Designing a minibinder against an ArsR family regulator

The target is an ArsR family transcriptional regulator from an unclassified Halorhabdus.

Target sequence: MSYNESAGAGWKFVESSESAAALLDAALDLEPDEPVTRSELADVADVTLKQLYLDETIADLASAGVFESVEPKQDGEVTYVRNPDSEVLEAAERFDRALGERLDE

Starting binder sequence: SRYLSPEEMSYVYEFVHFILVVVLDIEENSEAITREIPRSGEPEVVREKLIEKLRERGVSIEEALRRGRAFIEREMGAEAWERIKRIFLGQ

The predicted pose of the binder on its target:
């Protein structure tokens, strides 16, 4: 009964955000224990910094458990760390591998 | 005290970087420029440097505060926003 209440919500989020797919792909490429700044994340994801600030996608992904803590660091700069236990990232990685193998390209 | 705390430095960094990128459209070398503005650690100097950058592009400190509020509150919380206000309004 409850399965269909959230069906498609993840895909709608990815579809509606200009940076969500790029950020999820970038998160899969990050080392789990290596913090990155917003600018570094933008570079890995190949999106502009302005886009990242304007679309609140990073905050949404952090709330979804994709990134760990954005707590201020003593050097003044906020960083993001890939959450190694993220169920969202685990599913994204499985999806990417399965689809890529089928596309055989 | 005349120096920003480490906590305040983080809030200032994020606020200034947002303003440079989003409001002033400065993306090239934005991190380096953002580090320079609060480098002294003195609130009055930090405020003056940001106001100078804003004036060069016709933006008031009031507009910058208005534009950055939602971002700071969402990313860092209401306390961070209150600290930013105090720093940049000279309180």
């Amino acid at each position: 009964m409850s399965y269909n209440e959230s069906a498609g919500a993840g895909w709608k989020f990815v579809e509606s955000s200009e940076s969500a797919a790029a950020l999820l792909d970038a998160a899969l490429d990050l080392e789990p224990d290596e913090p990155v700044t917003r600018s570094e994340l933008a570079d890995v994801a190949d999106v502009t910094l302005k886009q990242l600030y304007l679309d609140e996608t990073i905050a949404d992904l952090a709330s979804a458990g994709v990134f760990e803590s954005v707590e201020p660091k003593q050097d003044g700069e906020v960083t993001y760390v890939r959450n190694p236990d993220s169920e969202v990232l685990e599913a994204a990685e499985r999806f990417d591998r399965a689809l890529g193998e089928r596309l055989d390209e | 005290s005349r120096y920003l705390s480490p906590e305040e430095m983080s809030y200032v960094y994020e606020f200034v970087h947002f303003i440079l990128v989003v409001v002033l459209d400065i993306e090239e070398n934005s991190e380096a420029i953002t580090r320079e503005i609060p480098r002294s650690g003195e609130p009055e100097v930090v405020r003056e440097k940001l106001i100078e950058k804003l004036r060069e592009r016709g933006v008031s400190i009031e507009e910058a505060l208005r534009r950055g509020r939602a971002f700071i509150e969402r990313e860092m919380g209401a306390e961070a926003w209150e600290r930013i206000k105090r720093i940049f309004l000279g309180q």

All structures and outcomes here are computed predictions, not laboratory measurements.

Mutant 1. The swap Y13F, in the binder's helix 1, is predicted to neither help nor hurt binding. Removing the hydroxyl costs a hydrogen bond to target E77, but the ring still rests on target G76 and E77, so the hydroxyl seems dispensable. The starting design remains the current lead.

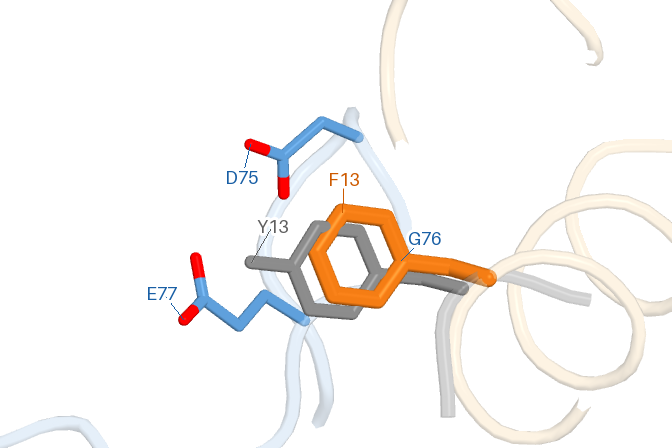
Y13F beside target D75, G76 and E77, with the old side chain gray, the new one orange and target residues blue. Here and below, any dashes link polar atoms that lie close in one sampled model; the text counts only contacts that most of the models share.

Mutant 2. E27D, in the binder loop after helix 1, has a neutral influence on modelled binding. The shorter aspartate gives up the hydrogen bond to the backbone of target K50 and only grazes target L49. That bond appears expendable, at least while the side chain stays acidic. The swap is not kept.

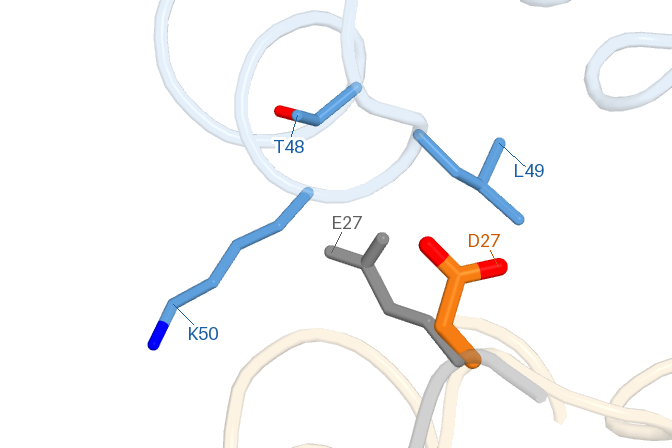
E27D near target T48, L49 and K50.

Mutant 3. The takeaway for H17N, V22A and R35K is that predicted binding holds steady. In helix 1, N17 loses histidine's hydrogen bond and packing with target Y53, while A22 leaves that ring but still meets target L54. In helix 2, K35 loses the salt bridge to target E77. A new hydrogen bond from binder R74 to the backbone of target Y53 may partly compensate. The current lead stands.

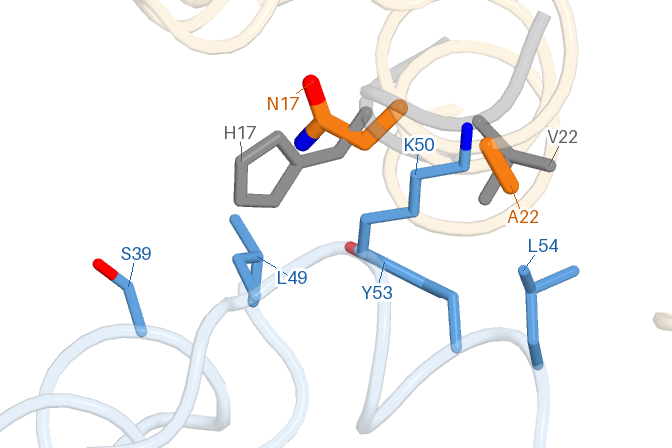
V22A and H17N with target L49, K50, Y53 and L54.

Mutant 4. With Y13H, V22P and D25E in place, predicted binding is far weaker than for the current lead. The binder cannot be placed reliably, so its new contacts are unknown. Proline is a plausible cause, since it could distort helix 1 where V22 meets target Y53 and L54, but its effect is not isolated.

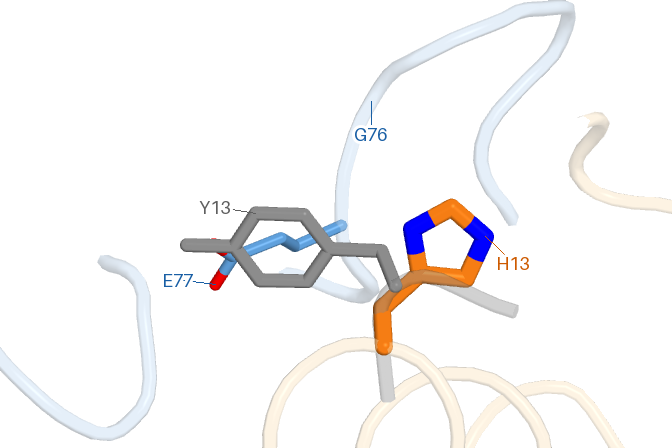
Y13H beside target G76 and E77.

Mutant 5. Binding after M9L, Y13F and F18Y is predicted to improve. Along helix 1, L9 brushes target Q74 and D75 in addition to G76, F13 still covers target G76 and E77, and Y18 keeps an aromatic ring against target Y53. Binder E27 also gains a hydrogen bond to the backbone of target L49. Y13F alone is neutral, which points to the other swaps or the combination. This mutant becomes the current lead.

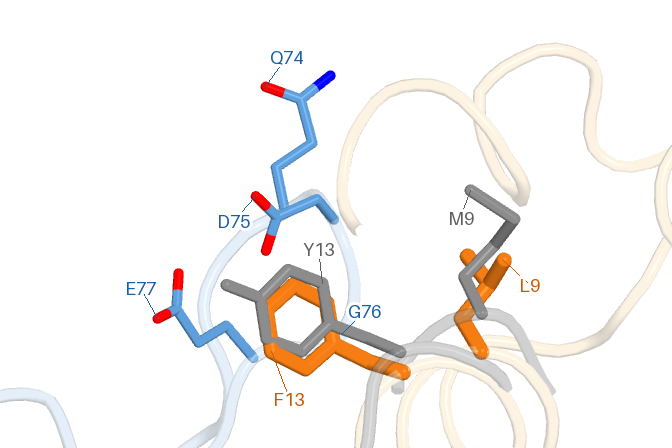
Y13F and M9L along target Q74, D75, G76 and E77.

Mutant 6. Against the current lead, the mutant with L9Q, R35L and M76F loses on predicted affinity. Leucine cannot keep R35's salt bridges to target D75 and E77, and binder E31 loses its hydrogen bonds to target T37 and S39. Q9 stays peripheral. The losses may outweigh the gains, which include binder F76, in helix 4, settling against target V78.

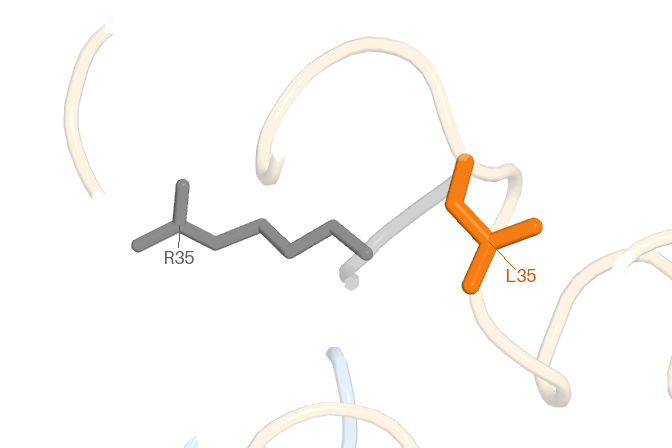
R35L, with the old binder laid onto the new pose and no target residue close enough to draw.

Mutant 7. Evaluated together, L9M, R74P and E75K hurt predicted binding. M9 makes the same light contacts as leucine. In helix 4, P74 loses arginine's packing and salt bridge with target E56, and K75 pairs with that glutamate instead. The replacement bridge seems insufficient, perhaps because proline also disturbs the helix.

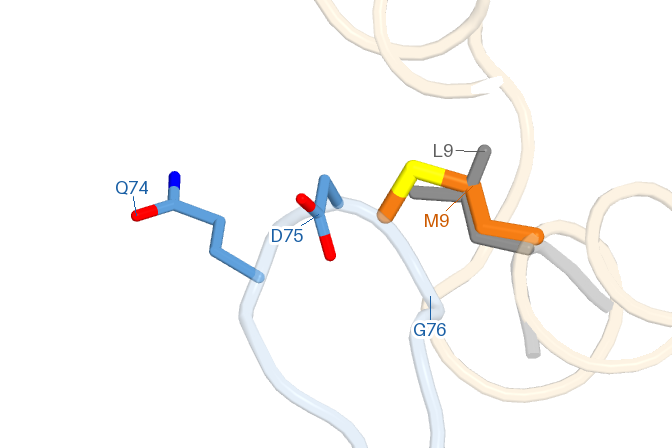
L9M near target Q74, D75 and G76.

Mutant 8. The combination of S10T, D25E and R39Q favors modelled binding. In helix 1, T10 preserves the packing against target P72 and G76 and the hydrogen bond to the latter's backbone. In the loop, E25 keeps the salt bridge to target K50, while binder position 39 still makes no lasting contact. Binder E31 now leans on target E77, but the contacts change too little to assign credit. All three swaps enter the current lead.

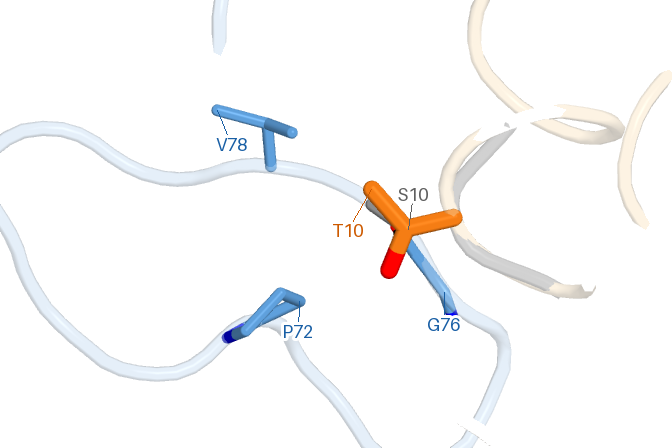
S10T beside target P72, G76 and V78.

Mutant 9. For L9P, F13N and E27P, the takeaway is that predicted binding deteriorates sharply. N13 only skims target D75, G76 and E77, where the ring lay. P27 loses the hydrogen bonds to the backbone of target L49 and K50, and P9 may strain helix 1. The whole binder shifts, and its H17 lets go of target Y53.

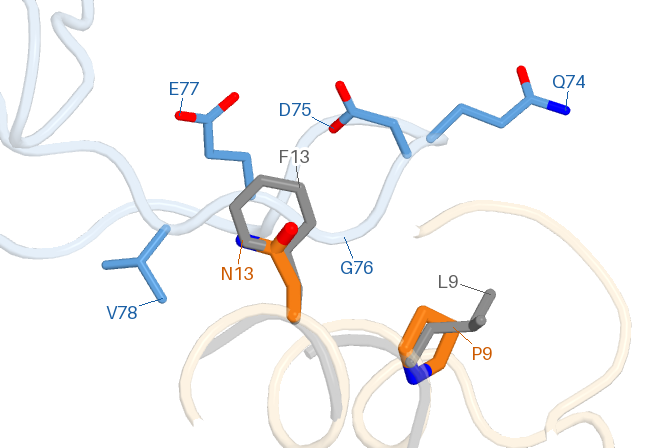
F13N and L9P along the target stretch from Q74 to V78.

Mutant 10. With E75L in place, computed binding is far weaker than for the current lead. The glutamate only grazes target A59, and leucine only grazes target R38 and Y80, so direct contacts do not explain the size of the loss. E75 pairs with target R38 in the starting design, hinting that its charge may matter.

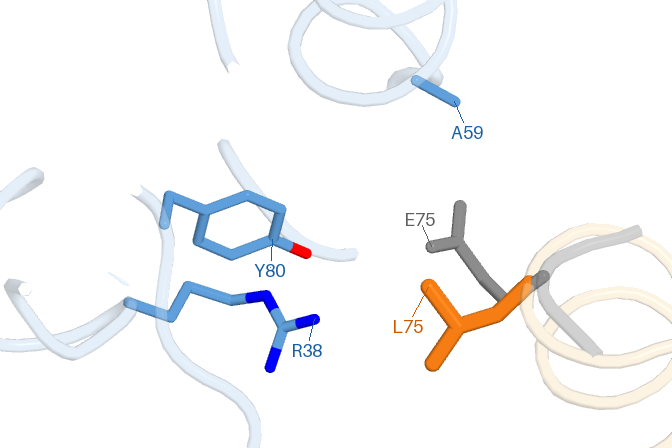
E75L near target R38, A59 and Y80.

Mutant 11. Binding after E27L is predicted to be greatly reduced. No dependable complex emerges. Leucine's side chain cannot reproduce glutamate's hydrogen bonds to the backbone of target L49 and K50. Since aspartate is tolerated in mutant 2 without such bonds, the likelier need in this loop is an acidic or polar group.

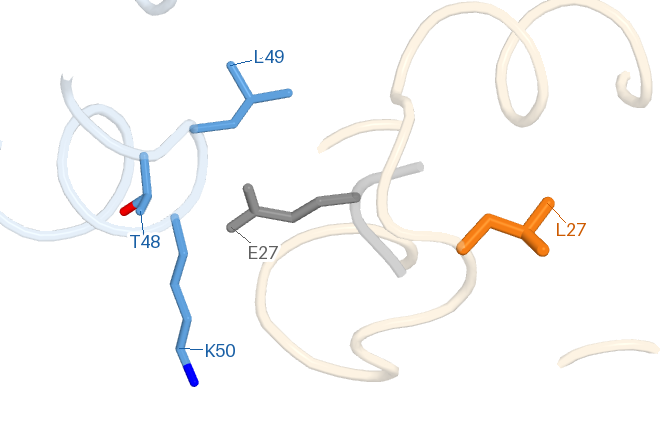
E27L laid onto the earlier design's pose, near target T48, L49 and K50.

Mutant 12. Against the current lead, the F71D mutant loses heavily on predicted affinity. F71 reaches from helix 4 to target Y53, joining binder H17, Y18, V21 and V22 around that ring. Aspartate puts a small, charged group into this largely nonpolar cluster, which may explain why no convincing binding arrangement is found.

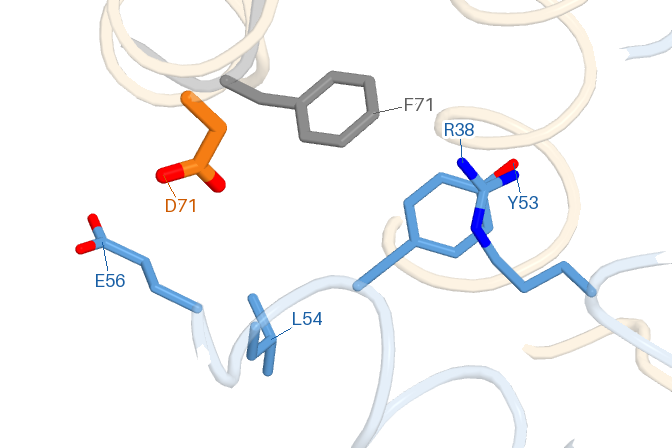
F71D with target R38, Y53, L54 and E56.

Mutant 13. Evaluated as a set, F13H, E25I and E27A severely hurt predicted binding. The binder's position becomes uncertain. Isoleucine cannot form a salt bridge with target K50, alanine has no side chain group to hydrogen-bond to the nearby target backbone, and histidine offers target G76 a smaller, more polar ring. Any of these could contribute.

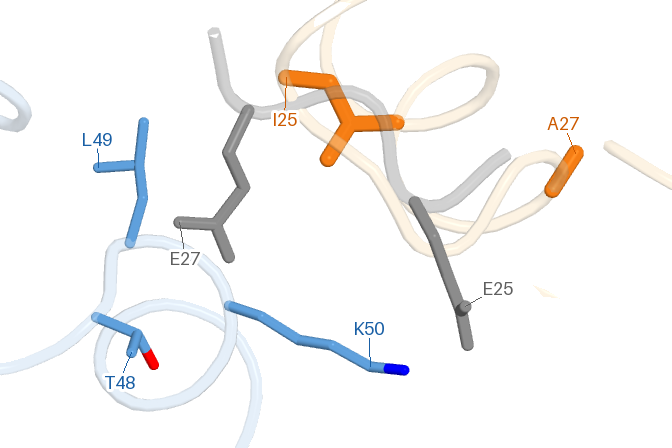
E27A and E25I laid onto the earlier design's pose, near target T48, L49 and K50.

Mutant 14. Y18K, within the binding face of helix 1, strongly disfavors modelled binding. A flexible, charged chain replaces the ring lying against target Y53, and the binder finds no reliable placement. Both phenylalanine and tyrosine serve here, suggesting that the aromatic surface is what counts.

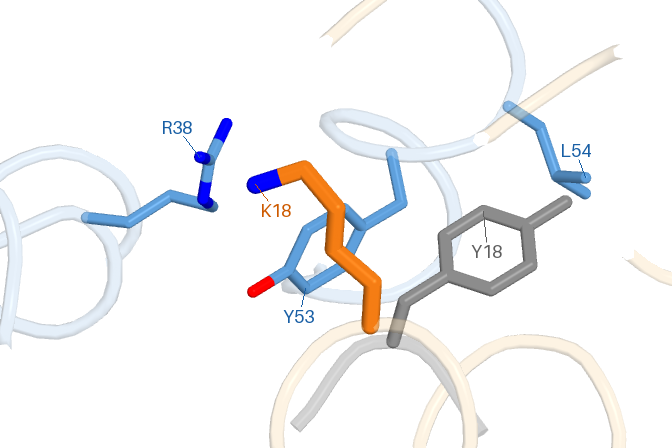
Y18K laid onto the earlier design's pose, with target R38, Y53 and L54.

Mutant 15. The takeaway for F13K, V22I and E31K is a steep fall in predicted binding. The new complex is too uncertain to interpret. The swaps remove the ring on target G76, add bulk beside target Y53 and L54, and replace the helix 2 carboxylate that accepts hydrogen bonds from target T37 and S39. Their effects cannot be separated.

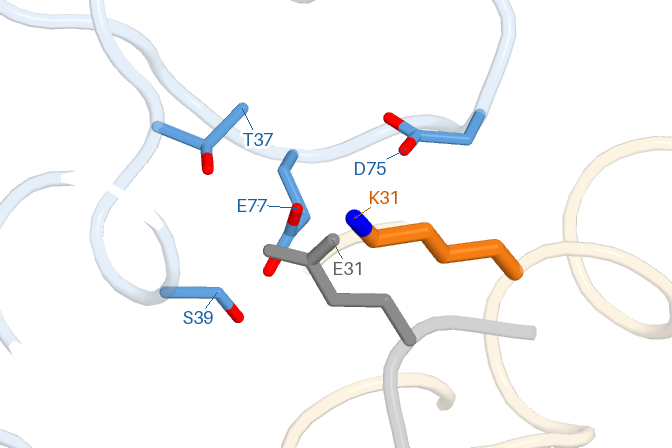
E31K with target T37, S39, D75 and E77.

Mutant 16. With V22W, E27Y and R74Y in place, binding is expected to be far weaker than for the current lead. No trustworthy pose results. Tryptophan may crowd target Y53 and L54, while the tyrosines remove an acid from the binder loop and the positive charge that pairs with target E56 and D60.

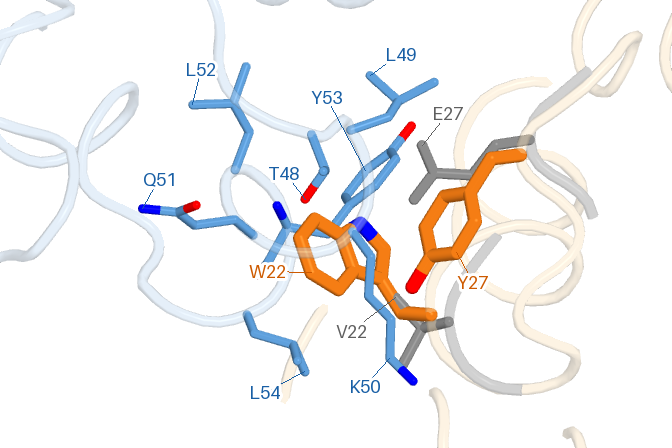
E27Y and V22W laid onto the earlier design's pose, along target T48 to L54.

Mutant 17. Binding after S30T, E31K and R74E is computed to be much reduced. The binder's placement is unresolved. S30 only brushes target S39 and L49, so the charge reversals are likelier causes: one removes the acid bonded to target T37 and S39, and the other sets an acid where arginine faces target E56 and D60.

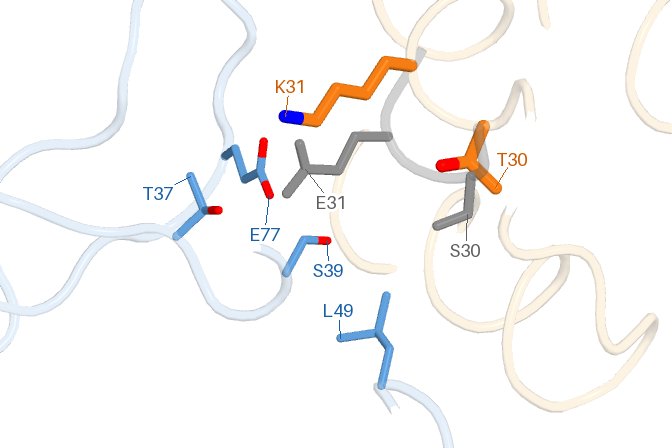
E31K and S30T with target T37, S39, L49 and E77.

Mutant 18. Against the current lead, R74E alone loses on predicted affinity by a wide margin. The salt bridges to target E56 and D60 vanish, and the new carboxylate sits close to target E56, probably repelling it. Farther away, binder T10 loses its hydrogen bond to target G76. This reversal thus needs no help from the other swaps of mutant 17.

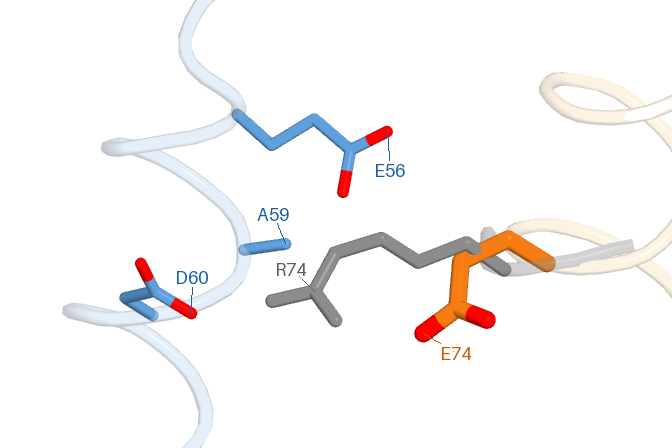
R74E near target E56, A59 and D60.

Mutant 19. Evaluated on its own, P38I helps predicted binding. Proline in helix 2 makes no lasting target contact, whereas isoleucine lightly touches target D75. So faint a contact hardly explains the gain. Removing proline may instead steady the helix that presents binder E31 and R35. The swap is kept.

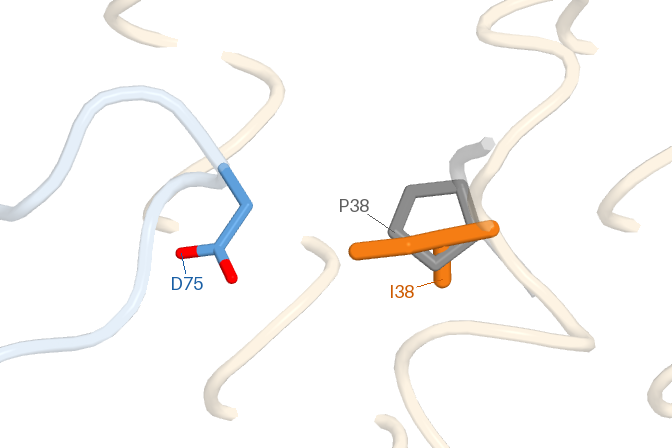
P38I beside target D75.

Mutant 19 is the best design overall and is predicted to bind far better than the start. It carries M9L, S10T, Y13F, F18Y, D25E, P38I and R39Q.

Final binder sequence: SRYLSPEELTYVFEFVHYILVVVLEIEENSEAITREIIQSGEPEVVREKLIEKLRERGVSIEEALRRGRAFIEREMGAEAWERIKRIFLGQ

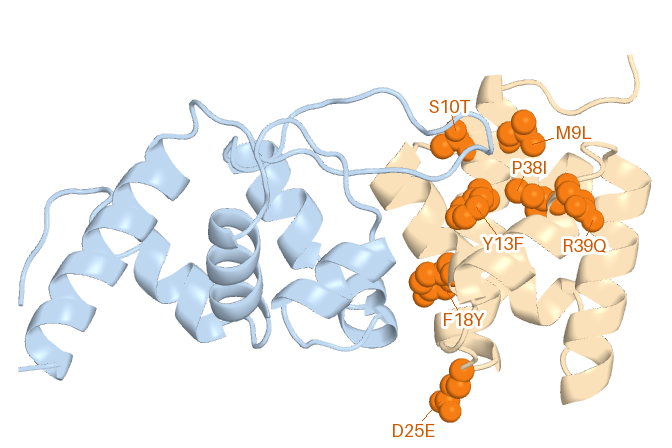
The final complex, with the target pale blue, the binder pale orange and side chains that differ from the start as orange spheres.

The predictions favor a binder that surrounds target Y53 with aromatic rings at positions 18 and 71 and compact nonpolar side chains at 21 and 22. Binder H17 adds a hydrogen bond that appears replaceable. Against the target loop around G76, they favor a small hydroxyl-bearing residue at binder position 10 and phenylalanine or tyrosine at 13.

Around this core, the favored designs match the target's charges and polar groups. Binder acids at 14 and 25 pair with target R38 and K50, an acid at 27 lies by the backbone of target L49 and K50, and binder E31 meets target T37 and S39. Binder R35 faces target D75 and E77, and binder R74 faces target E56. Glutamate at binder position 75 and isoleucine at 38 are also preferred, despite little direct contact.

The clearest things to avoid, by these predictions, are charged residues in place of the binder's rings at 18 and 71, leucine in place of its acids at 27 and 75, and a negative charge at 74. Every mutant that adds proline also fares worse, though always alongside other swaps.